A nanobody against an Escherichia coli site-specific integrase

The surface our nanobody covers on this Escherichia coli site-specific integrase is a set of helices and the loops beside them. The helices expose aliphatic and aromatic side chains next to a pair of glutamates, and the loop at the end of the chain carries several more charges.

Here is the target: MCAPNTIDTYARGVNDWLAFCHSVALTAAVAGRDTVALYVRSLHTGRQLAAATIRHRLTVVRLYNDWLCEEGIRERNPVRRGVWKTEGKEKLV

And here is the starting nanobody: EVQLVESGGGLVQAGESLRLSCAASGSLRSILLMGWYRQPPGKQREGVAAIDIIGTPYYAESVKGRFAISKANAKNTVYLQMNSLRPEDTAVYYCKVREVFAKYWGQGTQVTVSS

Folding the sequences together gives this model.
Amino acid sequence: MCAPNTIDTYARGVNDWLAFCHSVALTAAVAGRDTVALYVRSLHTGRQLAAATIRHRLTVVRLYNDWLCEEGIRERNPVRRGVWKTEGKEKLV
Amino acid sequence: EVQLVESGGGLVQAGESLRLSCAASGSLRSILLMGWYRQPPGKQREGVAAIDIIGTPYYAESVKGRFAISKANAKNTVYLQMNSLRPEDTAVYYCKVREVFAKYWGQGTQVTVSS
Repeated sequence: MCAPNTIDTYARGVNDWLAFCHSVALTAAVAGRDTVALYVRSLHTGRQLAAATIRHRLTVVRLYNDWLCEEGIRERNPVRRGVWKTEGKEKLV
Repeated sequence: EVQLVESGGGLVQAGESLRLSCAASGSLRSILLMGWYRQPPGKQREGVAAIDIIGTPYYAESVKGRFAISKANAKNTVYLQMNSLRPEDTAVYYCKVREVFAKYWGQGTQVTVSS
């Protein structure tokens, strides 16, 4: 079991990513590779976060999109290539 | 240890409404996604609705406009308001909760819609 600090850090990263998607009028279900690139640029140039923090945020974005694929909310993870198996057959929109 | 308690299922006539609840208890730290799946008799399990940590809902096309998912963060509880029920909505409905490193399933609650 991971430490509570690690869990909290991932949850904050998910919130941050979702807030970014909202700020550009997108949901995480439709945010593509170009949106992820804009997000990373905003962290680096706009907020001047350290490289390690940015890598962690990208890891969080990757994991969250894996979960969206698993749930059937989207078909592809914009941070990596491949097709994910879903928990059920119905696509959620 | 985490437990999901589903409630609100039952037998209803077509056109009526039901509200499902799923309360998550135990050692939960951060719930990232909550949702509902259903398994109709003799068919594969299918997704029904999900809601994310900031409250964005997602729906299967077959239920959009009739079902509404919501949550009460303070109670770690997700709800599914099911309106205008049809016989094809008959299924065992399962709650699912996604934490950062774990996912949990409820035991299921039966919903039966007669014509």

We number residues sequentially along each chain, without an antibody numbering scheme. All the structures and effects we discuss come from computation, and none from experiment.

At the start, the binder's CDR1 lies against the helices, with L32 on the target's A11, V14 and W67, and L33 on its Y64 and L68. CDR2 reaches the target's N15, L18, I73 and V93. CDR3 covers the target's I7 and Y10 and sends basic side chains to its E70, E71 and E87, while the framework meets the terminal loop. Each round makes one or two swaps in the current lead, the best design so far, and is judged against it.

Round 1. We begin in CDR2 with I54F and T56N, and this variant is predicted to be a worse binder than the starting design. F54 keeps the contact with the target's L18 and extends to H22, while N56 gives up a faint touch on T27. Farther away, the binder's Y37 and R45 lose their hold on the target's E87, which may outweigh the ring's added reach. We keep the starting design.

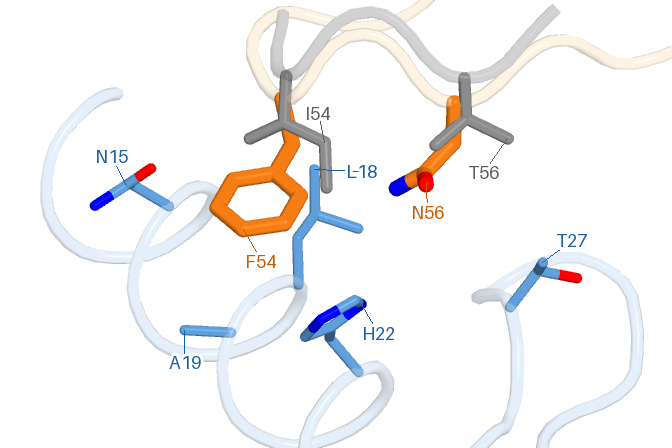
I54F and T56N near the target's L18, H22 and T27, with old side chains in gray, new ones in orange and target residues in blue. Throughout, dashed lines are the polar contacts of just the one model drawn; the text goes by what most predictions agree on, which may be fewer bonds.

Round 2. Next we evaluate L33R in CDR1 with F101L in CDR3, and the computed call is strongly unfavorable. The model cannot place this variant reliably, so we have only the old contacts to go on. L33 sat against the target's Y64 and L68, and F101 against its C2, T6, I7 and Y10. Either a charge in the first patch or a lost ring in the second could be responsible.

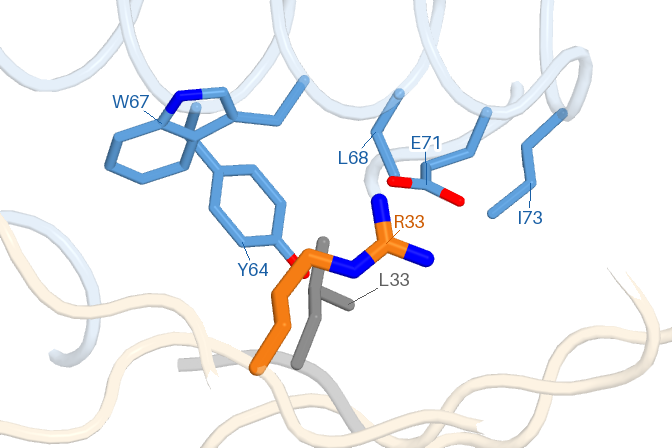
L33R among the target's Y64, W67, L68, E71 and I73.

Round 3. Now the mutant E99R, in CDR3: predicted binding is enhanced. The glutamate had no lasting partner, and the arginine only grazes the target's I7. Next door, the binder's R98 gains a salt bridge to the target's E71, though the binder's R29 slips off P4 and I7. A plausible reading is that a more positive CDR3 suits the acidic patch it faces. We carry E99R forward.

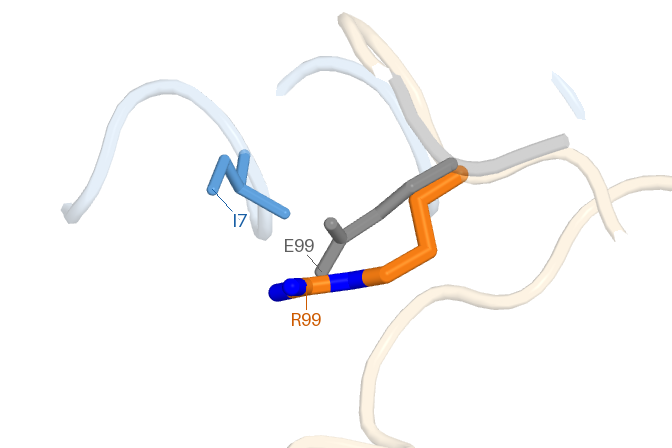
E99R beside the target's I7.

Round 4. With I53Q in CDR2 and K103A in CDR3, predicted affinity falls sharply. The isoleucine touched the target's N15 and L18, and the more polar glutamine keeps only L18. Alanine cannot make the lysine's salt bridge to the target's E87, and the binder's K96 and R98 both lose contacts with E71. We cannot divide the blame between the swaps, and neither stays.

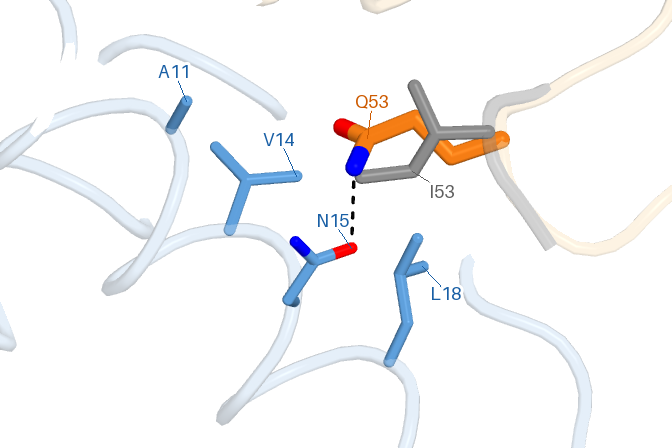
I53Q near the target's A11, V14, N15 and L18.

Round 5. Modelled binding with D52Y and P57M, both in CDR2, worsens greatly. D52 only brushed the target's L18 and Y64, and P57 its V93, and the variant has no dependable docked structure. Those light contacts do not explain such a loss. Perhaps the tyrosine crowds the interface, or the loop needs proline's stiffness.

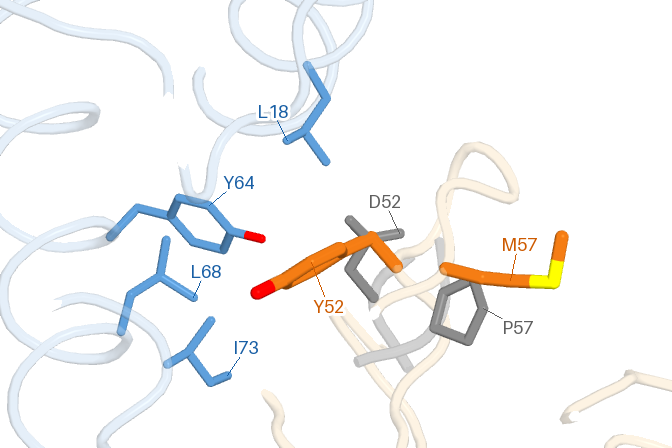
D52Y and P57M with the target's L18, Y64, L68 and I73.

Round 6. Introduced into the current lead, the CDR3 swaps R98Y and F101M produce a large predicted loss in binding. R98 lay against the target's W67 and paired with E70 and E71, while F101 rested on its T6 and Y10. Again no trustworthy complex emerges. Tyrosine has no charge to offer the glutamates and methionine has no ring to offer Y10, so either could matter.

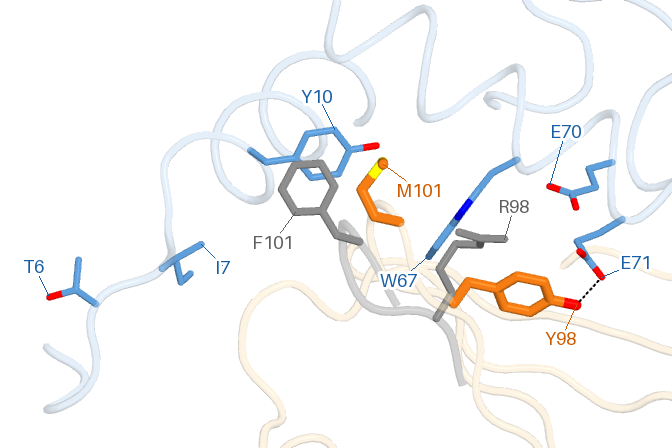
R98Y and F101M with the target's T6, I7, Y10, W67, E70 and E71.

Round 7. The L33I variant is expected to be a worse binder than the current lead. Leucine touches the target's L68 here, whereas isoleucine touches Y64 instead, and the binder's I53 comes away from the target's L18. The two side chains are equally large and similarly greasy but branch at different carbons, so we infer that this CDR1 position is sensitive to shape.

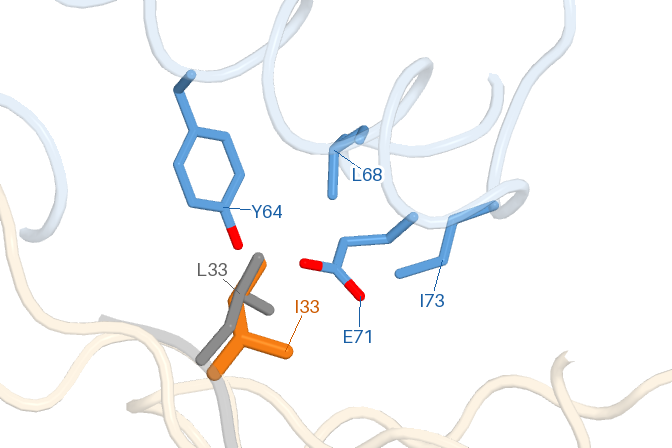
L33I with the target's Y64, L68, E71 and I73.

Round 8. We evaluate L33V together with A50L in CDR2, and the predicted effect is strongly unfavorable. L33 met the target's L68, A50 was just within reach of its I73 and L92, and the variant finds no convincing placement. Valine branches near the backbone like isoleucine and is shorter still, which fits the shape argument, but A50L may contribute too.

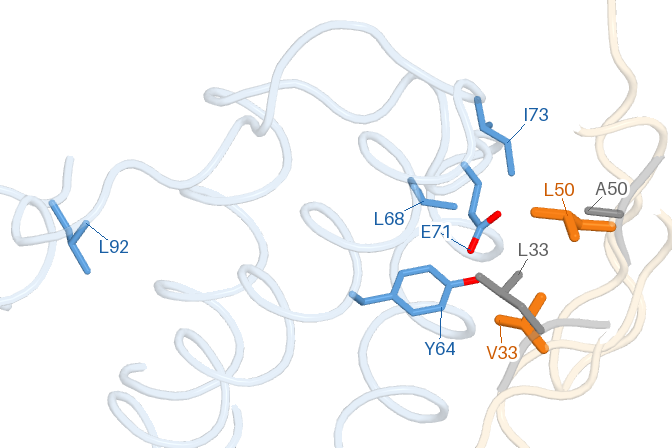
L33V and A50L with the target's Y64, L68, E71, I73 and L92.

Round 9. Here is the mutant L33R on its own: predicted binding is greatly diminished. Where leucine rested on the target's L68, we now get no reliable arrangement at all. A long, charged side chain presumably fits this hydrophobic spot poorly, even with the target's E71 nearby. This swap could account for round 2 by itself, so that round tells us little about F101L.

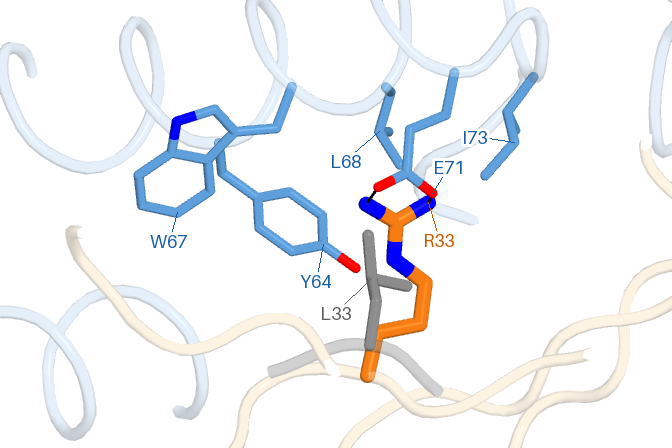
L33R with the target's Y64, W67, L68, E71 and I73.

Round 10. With L32I in CDR1 and I53M in CDR2, predicted affinity rises. I32 keeps the target's A11, V14 and W67 and adds Y64, while M53 moves from N15 and L18 onto V14. The binder's K96 gains a salt bridge to the target's E70 as R98 loses its bridge to E71. Closer hydrophobic packing around V14 may explain the gain, though we cannot credit either swap alone. Both join E99R in the current lead.

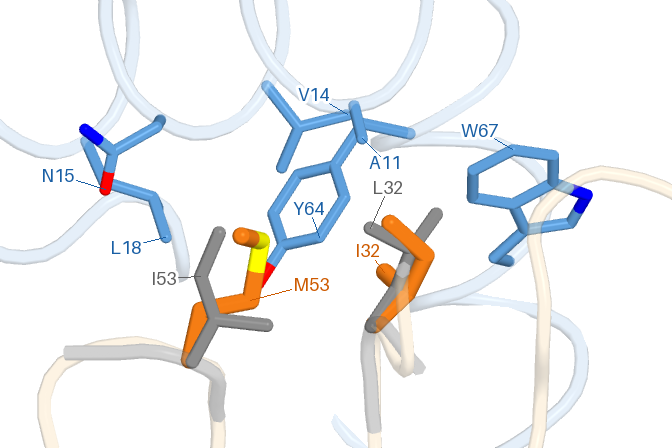
L32I and I53M with the target's A11, V14, N15, L18, Y64 and W67.

Round 11. Computed binding with R29G in CDR1 and R98P in CDR3 worsens markedly. Glycine gives up the target's P4 and the salt bridge to D8. Proline still touches the target's W67 but cannot pair with E70. Despite some new contacts elsewhere, the binder's I32 leaves the target's V14, Y64 and W67. Lost charges and an altered backbone are both plausible causes.

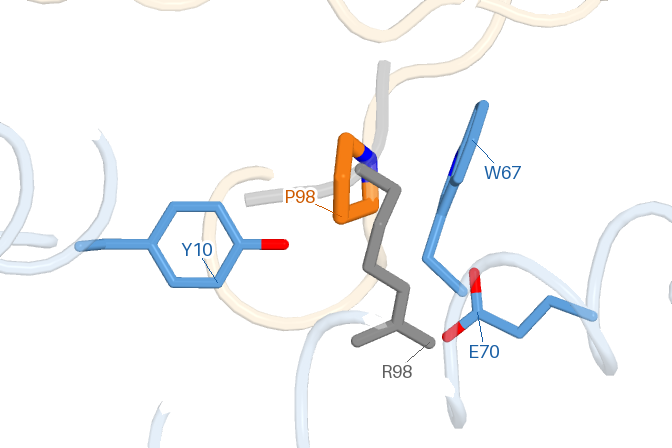
R98P near the target's Y10, W67 and E70, with the old binder laid onto the new pose.

Round 12. In the current lead, A50Y and R98I produce a predicted loss in binding. The tyrosine finds room, lying against the target's I73 and E71 and hydrogen bonding to the latter. I98 also touches E71, but the arginine's contact with W67 and bridge to E70 are gone, as is the binder's K96 bridge to E70. The new contacts apparently do not make up for these losses.

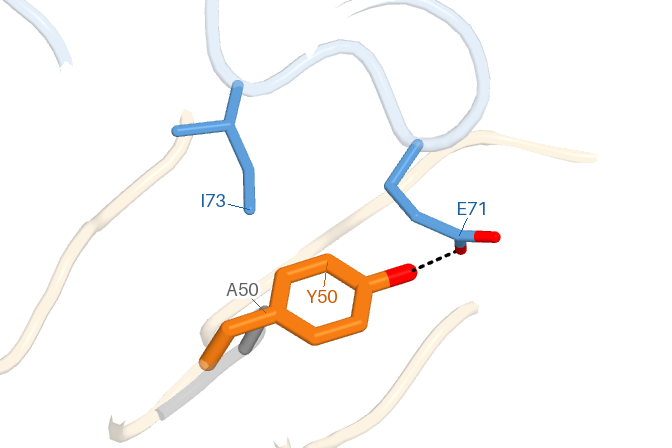
A50Y beside the target's E71 and I73.

Round 13. The CDR3 variant with F101G and K103A is modelled as a worse binder than the current lead. The ring covered the target's C2, T6, I7 and Y10, whereas glycine merely skims W67. The target's E70 loses its salt bridges to the binder's K103 and K96, and the binder settles in a different position. Removing the ring is a likely cost, though it is not tested alone.

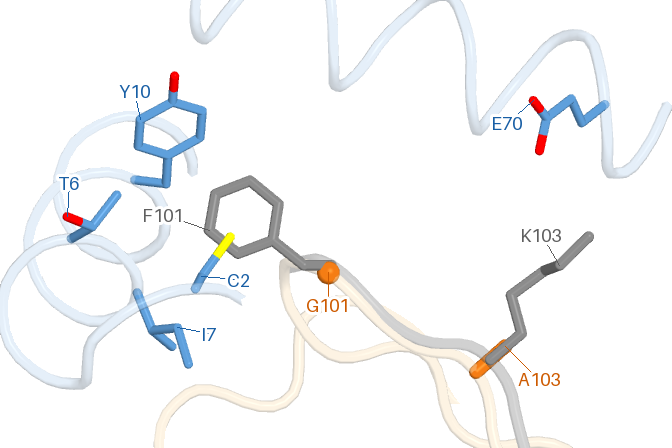
F101G and K103A with the target's C2, T6, I7, Y10 and E70.

Round 14. We evaluate S30A in CDR1 with A102T in CDR3, and the computed call is favorable. Serine hovered near the target's I7, D8 and A11, and alanine settles against I7, a sensible partner for a methyl group. Position 102 stays off the target before and after. The binder's F101 trades the target's T6 and I7 for W67, and M53 picks up N15, while K96 loses E70. These mixed changes only partly explain the gain. Both swaps go forward.

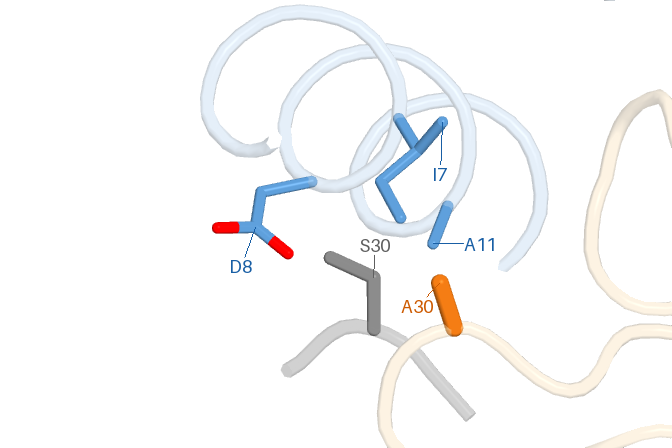
S30A with the target's I7, D8 and A11.

Round 15. Now the mutant with Y58E in CDR2 and F101Y in CDR3: predicted binding is much diminished. E58 keeps the target's A29 and I73 but loses V93. F101 was nestled among the target's C2, Y10, L63 and W67, while Y101 makes only glancing contact with T6 and Y10. The binder shifts, and its L33 leaves the target's Y64 and L68. Both swaps bring polar groups to largely hydrophobic surfaces, which may be the trouble.

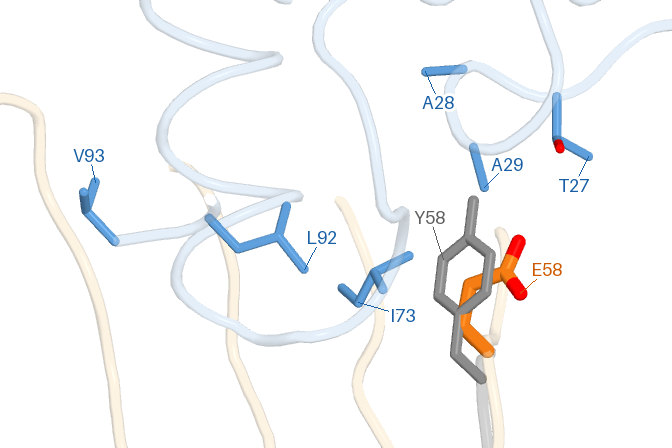
Y58E with the target's T27, A28, A29, I73, L92 and V93.

Round 16. With K96R in CDR3, predicted affinity stays about where it was. Arginine preserves the salt bridges to the target's E71 and E87, suggesting that either basic side chain serves here. The binder's R98 regains E71, while its A30 and L33 lose their hydrophobic contacts. The current lead keeps its lysine.

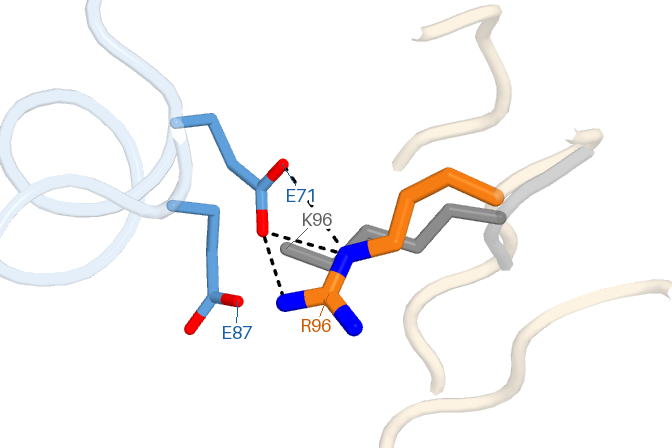
K96R with the target's E71 and E87.

Round 17. Modelled binding with I32L and K103P holds. The restored leucine meets the same target residues as isoleucine, A11, V14, Y64 and W67. Proline drops the lysine's salt bridge to the target's E87, and the binder's Y37 and R45 lose contacts there too. Unless the swaps offset each other, neither I32 nor K103 is essential, which cautions us against blaming K103A for rounds 4 and 13. We adopt neither swap.

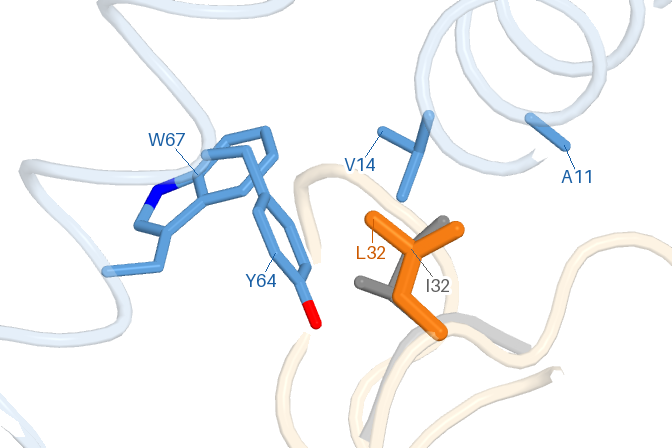
I32L with the target's A11, V14, Y64 and W67.

So the best design overall comes from round 14 and carries S30A, L32I, I53M, E99R and A102T. It is predicted to bind far better than the start, with a confidently modelled interface.

Its sequence is: EVQLVESGGGLVQAGESLRLSCAASGSLRAIILMGWYRQPPGKQREGVAAIDMIGTPYYAESVKGRFAISKANAKNTVYLQMNSLRPEDTAVYYCKVRRVFTKYWGQGTQVTVSS

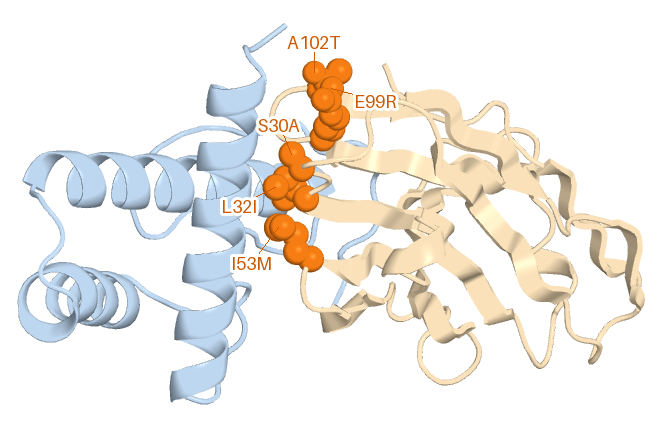
The final complex, with the target in pale blue, the binder in pale orange and side chains that differ from the start as orange spheres.

What does this target want from a binder? On the helices, the predictions favor well-fitted hydrophobic side chains: leucine at binder position 33 for the target's Y64 and L68, and leucine or isoleucine at 32 for its A11, V14 and W67. They also favor methionine at 53 and alanine at 30, each introduced alongside another swap. The binder's F101 sits by the target's Y10 and W67, and its Y58 by I73 and V93. Both look worth keeping, although they were only ever replaced in paired swaps.

For the target's acidic residues, the predictions favor positive charge: lysine or arginine at 96 for E71 and E87, and arginine at 99 rather than glutamate. With less certainty, they support arginine at 98 for E70 and at 29 for D8. The framework's Y37 and R45, never swapped, hold the terminal loop around the target's E87.

Finally, the predictions argue against arginine or early branching at 33 and, more tentatively, against stripping the charge from 98 or making 53, 58 and 101 more polar. Added bulk in CDR2 is no safe route either, since a new contact there can come with losses elsewhere on the interface.